The target is a bacterial phage-associated protein.

Target sequence: MENGQRNKRFPLEKRIFYLEHSGRYLMICALSDYSQNKHTVVMANFIYPDEKTDWRNLDDLFNELVLEELQASFMDWYPTVEEAINRHLEDFS

Starting nanobody, numbered sequentially along the chain: DVQLQASGGGSVQAGGSLRLSCVASQNILEKSNNGWYRQVPGSQRERVALIKRENTYYAGSVEGRFTISRDNAKNSIYLQMNNLKPEDSAVYYCRALGLGDYWGQGTQVTVSS

The two are predicted to dock like this:
Amino acid sequence: MENGQRNKRFPLEKRIFYLEHSGRYLMICALSDYSQNKHTVVMANFIYPDEKTDWRNLDDLFNELVLEELQASFMDWYPTVEEAINRHLEDFS
Amino acid sequence: DVQLQASGGGSVQAGGSLRLSCVASQNILEKSNNGWYRQVPGSQRERVALIKRENTYYAGSVEGRFTISRDNAKNSIYLQMNNLKPEDSAVYYCRALGLGDYWGQGTQVTVSS
Repeated sequence: MENGQRNKRFPLEKRIFYLEHSGRYLMICALSDYSQNKHTVVMANFIYPDEKTDWRNLDDLFNELVLEELQASFMDWYPTVEEAINRHLEDFS
Repeated sequence: DVQLQASGGGSVQAGGSLRLSCVASQNILEKSNNGWYRQVPGSQRERVALIKRENTYYAGSVEGRFTISRDNAKNSIYLQMNNLKPEDSAVYYCRALGLGDYWGQGTQVTVSS
């Protein structure tokens, strides 16, 4: 499979990671820009197994933040998604 | 539970000034990106100002007129709004974004000619 050709066709990818953090699950929504080989964390939210999560609201917030970035850049981008995640946790833990 | 309380809205004539305040119930503003957003009924919310670490960002329509600031000792952020225009009329919301996404309930700003 030729990842470079696929990435030219689909340059932006939403990626979701679930991490155990401080005794809870943290859902991290990242965005990868393969055309520029850069990655960012758009949002992170705690998820609780016994609580109803408003998934539609989380989707709306993600899309709103992406649109804000496209209009006027404000996010920090990194060479790997792992770096983006680590920096986000360092900044906000 | 984290709660954000926005205040300081009101009615003012064009050219006037207002200062909005937002206080958090817990010490979370220092550990997040903080912003002010506004919304006119029937429209999407618009980011007006953002403070991220040492940097500030503004919408083009308010740059030079609005100033966002943070006072960590008071667990508060502010929006100083100068030279207000009728098109600045909206409900203004504060936001804290980091590990979680928290919004204030909003405060109405009305600017008349």

All structures and effects on binding come from computer prediction rather than measurement.

## Variant 1

The nanobody replacements Lys52Ile + Gly98Leu + Gly100Met are predicted to weaken binding greatly relative to the starting design, which remains the parent. Lys52 in CDR2 forms a salt bridge with target Asp76, while the backbones of the two CDR3 glycines hydrogen-bond to target His88 and Ala44. The variant cannot be placed reliably on the target, and no single replacement can be blamed.

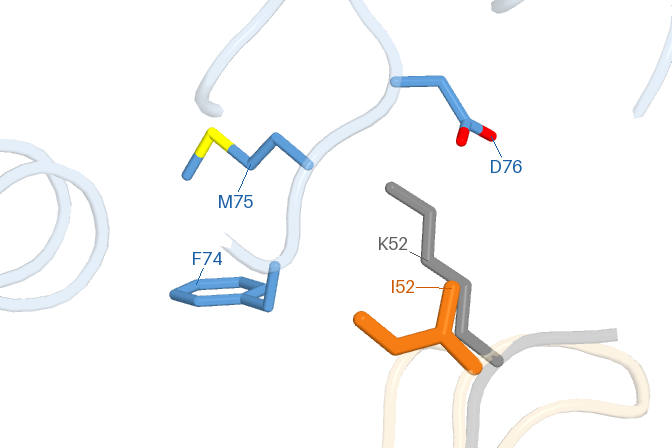
Lys52Ile near target Phe74, Met75 and Asp76, with the old side chain gray, the new one orange and target residues blue. These views use one predicted model apiece and draw its polar contacts as dashes; a bond that most other predictions lack is treated as absent in the text.

## Variant 2

Leu50Thr + Arg95Thr is predicted to strengthen binding and becomes the parent. Position 50 trades packing against target Phe74 for a hydrogen bond to Glu68, while position 95 gives up its salt bridge to that glutamate. The nanobody shifts, bringing Lys31 and Ser32 against target Asp91 and Phe92, which may outweigh the losses.

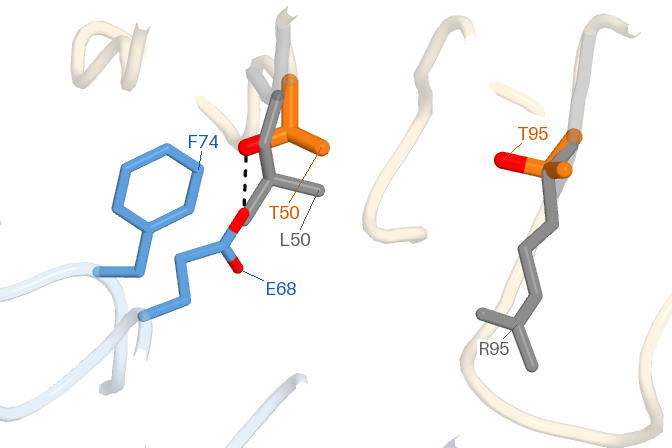
Leu50Thr + Arg95Thr near target Glu68 and Phe74, with the old binder superimposed on the new pose.

## Variant 3

With Ser32Thr + Gly100Ala, predicted binding weakens sharply. In the parent, Ser32 touches target Phe92 and Gly100 makes a backbone hydrogen bond with target Ala44. Each replacement adds only a methyl group, and no dependable model of the complex emerges to explain the loss.

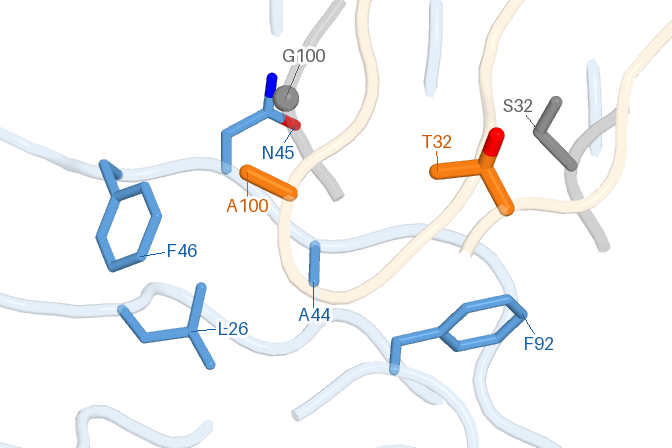
Ser32Thr + Gly100Ala with target Leu26, Ala44, Asn45, Phe46 and Phe92.

## Variant 4

Thr50Met is predicted to strengthen binding and is carried forward. Threonine's hydrogen bond to target Glu68 gives way to methionine packing against target Phe74. A flexible, nonpolar side chain plausibly suits this aromatic ring, although the nanobody also moves and other contacts change.

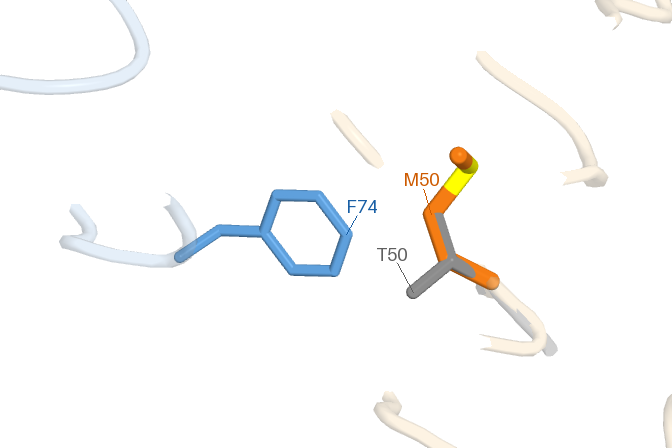
Thr50Met beside target Phe74, with the old binder superimposed on the new pose.

## Variant 5

Tyr57Asn + Gly100Leu + Asp101Val weakens predicted binding considerably. Leu100 reaches target Phe46 and Phe92, and Val101 lies against target Met43 and Leu61. However, Tyr57's packing on target Phe74 disappears, and the smaller asparagine only grazes the surface. That loss, or the accompanying shift in pose, may outweigh the new nonpolar contacts.

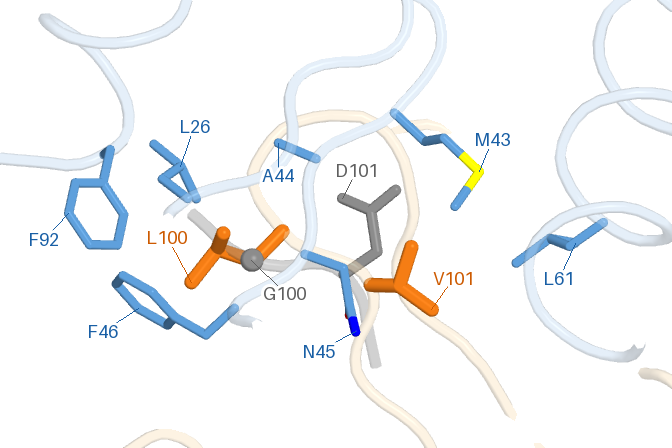
Gly100Leu + Asp101Val with target Met43, Ala44, Phe46, Leu61 and Phe92.

## Variant 6

Thr95Arg + Gly100Leu + Asp101Val is predicted to strengthen binding, and all three replacements enter the parent. Arg95 restores the salt bridge to target Glu68. Leu100 covers target Ala44, Asn45 and Phe46, where glycine makes little contact, and Val101 exchanges aspartate's hydrogen bonds to target Ala44 for packing on Leu61.

The same pair at 100 and 101 appears in variant 5, so the opposite outcomes trace to restoring Arg95, keeping Tyr57, or both.

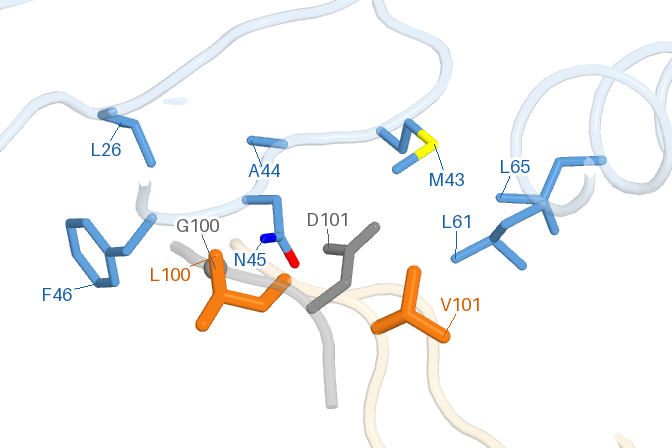
Gly100Leu + Asp101Val with target Ala44, Asn45, Phe46, Leu61 and Leu65.

## Variant 7

Leu100Tyr is predicted to weaken binding. Tyrosine keeps the contact with target Phe46 but loses those with Ala44 and Asn45, suggesting that branched leucine fits this strand better than a long, flat ring.

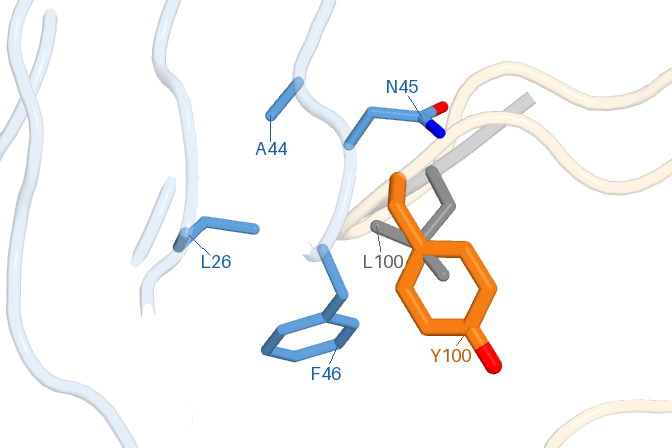
Leu100Tyr beside target Leu26, Ala44, Asn45 and Phe46.

## Variant 8

For Arg95Leu, the prediction is much weaker binding. Leucine cannot replace the salt bridge to target Glu68 and finds no stable partner, and some CDR1 contacts vanish too. Charge pairing with this acidic helix appears important in the current parent.

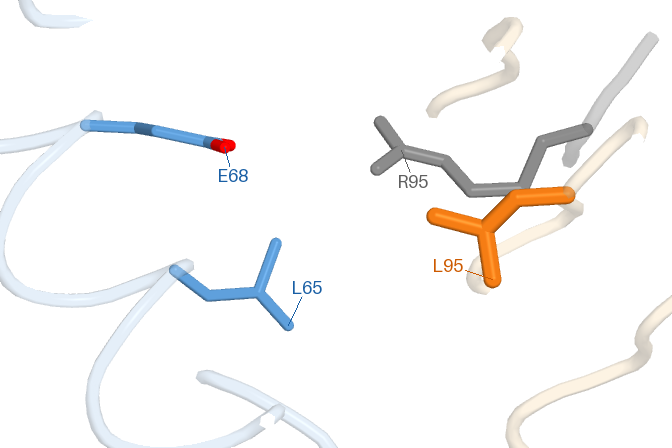
Arg95Leu near target Leu65 and Glu68.

## Variant 9

Arg95Ser is predicted to weaken binding. The salt bridge to target Glu68 is again lost, and the nanobody shifts, separating Lys31 from target Asp91 and Phe92. Variant 2 improves despite losing Arg95, but has different residues at 50, 100 and 101, so the arginine's value probably depends on its surroundings.

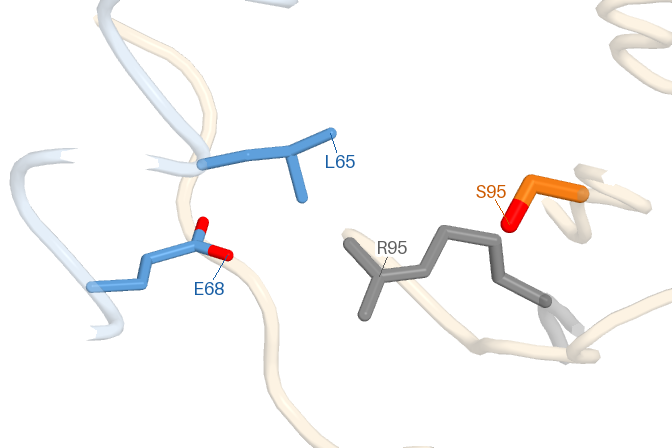
Arg95Ser near target Leu65 and Glu68.

## Variant 10

Together, Asn55Gln + Leu99Gly + Leu100Val weaken predicted binding. Gln55 still touches target Phe74, and Val100 retains leucine's partners. Gly99 preserves the backbone hydrogen bond to target His88 but has no side chain to lay against Phe92. This missing contact is a plausible cause, though it is not tested alone.

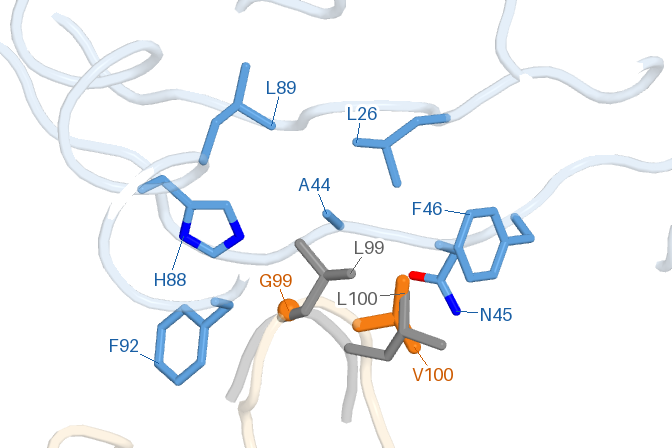
Leu99Gly + Leu100Val with target Ala44, Asn45, Phe46, His88 and Phe92.

## Variant 11

Met50Leu + Val101Asn is predicted to weaken binding greatly. Leu50 retains methionine's contact with target Phe74 but not with Glu68. Asn101 still meets target Leu61, now presenting a polar amide to a hydrocarbon side chain. Either change could contribute.

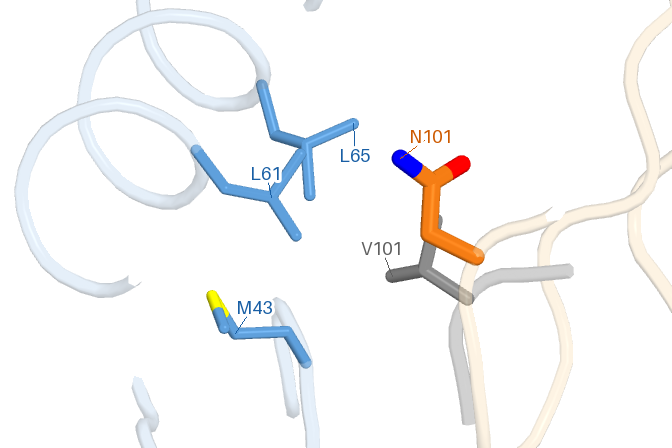
Val101Asn beside target Met43, Leu61 and Leu65.

## Variant 12

Val101Asn alone weakens predicted binding sharply, so a large loss does not require Met50Leu. Contact with target Leu61 persists, but asparagine probably pays to shed water against this nonpolar surface. The polar Asp101 of earlier parents can offset that cost by hydrogen-bonding to target Ala44, which Asn101 does not do.

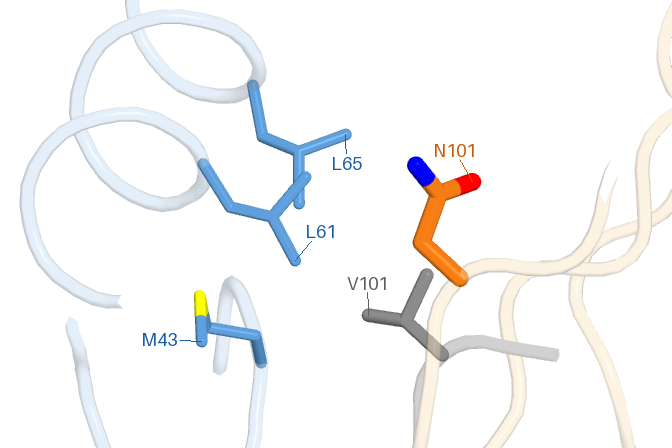
Val101Asn with target Met43, Leu61 and Leu65.

## Variant 13

Binding is predicted to weaken with Lys52Pro + Thr56Leu. Proline still touches target Phe74 but loses lysine's hydrogen bond to that residue's backbone and its salt bridge to Asp76. Position 56 has little contact before or after, making Lys52 the likelier source of the loss.

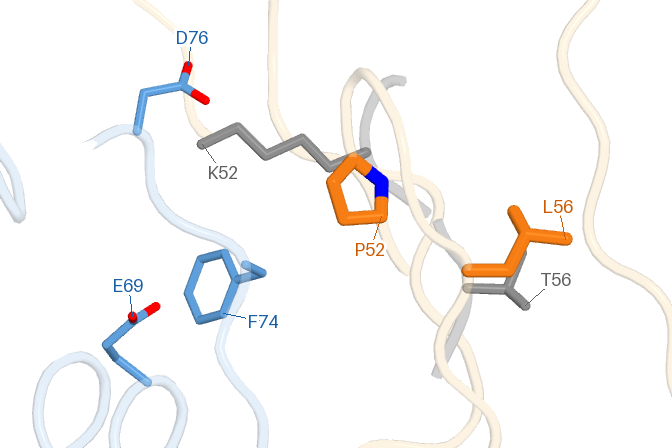
Lys52Pro + Thr56Leu near target Glu69, Phe74 and Asp76.

## Variant 14

Lys31Arg + Asn55Tyr + Arg95His gives far weaker predicted binding. In the parent, Lys31 and Arg95 pair with target Asp91 and Glu68, and Asn55 rests on target Phe74. A penalty for the mostly uncharged histidine would agree with variants 8 and 9, but the modelled complex is too uncertain to interpret.

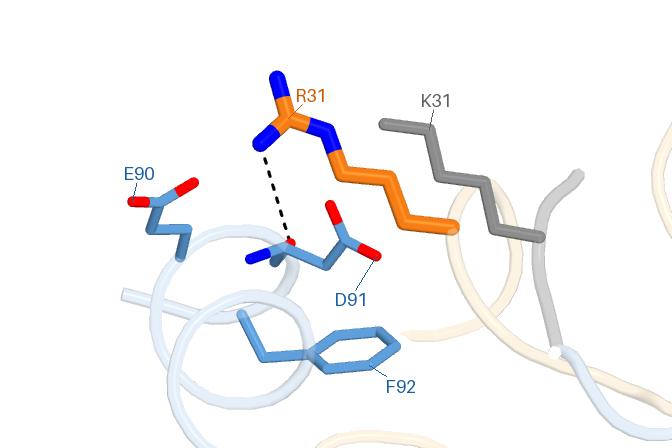
Lys31Arg near target Glu90, Asp91 and Phe92.

## Variant 15

Asn33Ser is predicted to strengthen binding and joins the parent. Serine keeps the hydrogen bond to target Glu69 while giving up packing on Glu69 and Phe74. The smaller side chain may let its neighbors settle closer: Met50 now reaches target Ala72, Leu97 meets target Glu69, and Arg47 hydrogen-bonds to the backbone of target Glu68.

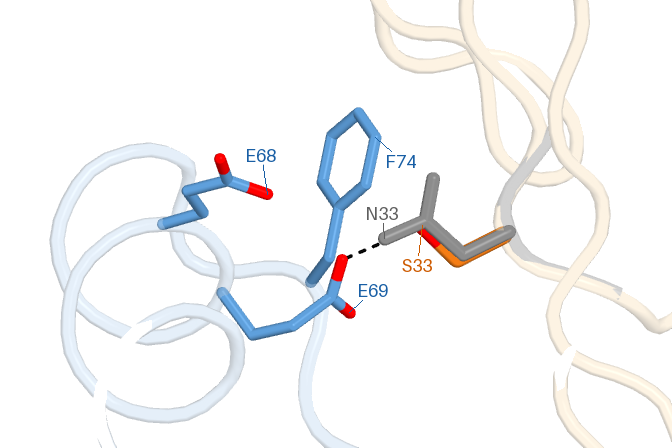
Asn33Ser beside target Glu68, Glu69 and Phe74.

## Variant 16

Arg53Ile weakens predicted binding. The salt bridge to target Asp76 disappears and isoleucine makes no lasting contact, suggesting that this acidic loop favors a second positive partner alongside Lys52.

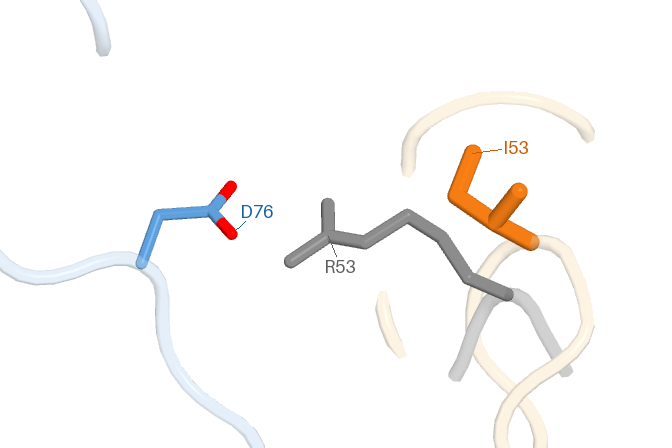
Arg53Ile near target Asp76.

## The resulting design

Variant 15 is the best overall, with much stronger predicted binding than the starting nanobody. Its net changes are Asn33Ser + Leu50Met + Gly100Leu + Asp101Val.

Final sequence: DVQLQASGGGSVQAGGSLRLSCVASQNILEKSSNGWYRQVPGSQRERVAMIKRENTYYAGSVEGRFTISRDNAKNSIYLQMNNLKPEDSAVYYCRALGLLVYWGQGTQVTVSS

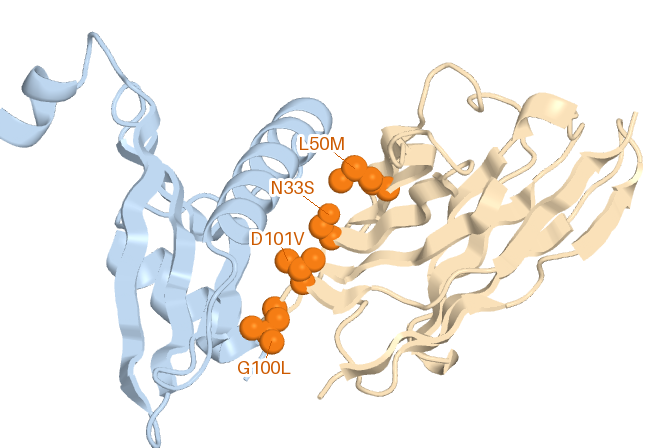
The final complex, with the target pale blue, the nanobody pale orange and side chains that differ from the start as orange spheres.

The predictions favor a binder that meets this target's acidic residues with positive charges: Arg95 for target Glu68 and Glu69, Lys52 and Arg53 for target Asp76, and, less directly tested, Lys31 for target Asp91. A small hydrogen-bonding side chain at 33 suits target Glu69.

They also favor well-fitted nonpolar packing, with Met50 against target Ala72 and Phe74, Leu100 along the target strand from Ala44 to Phe46, and Val101 against target Leu61. Leu99 on target Phe92 and Tyr57 on target Gln71 and Ala72 appear worth keeping, though both are changed only in combinations.

In this setting, the predictions argue against removing the positive charges at 52, 53 or 95, placing tyrosine at 100, or putting asparagine at 101.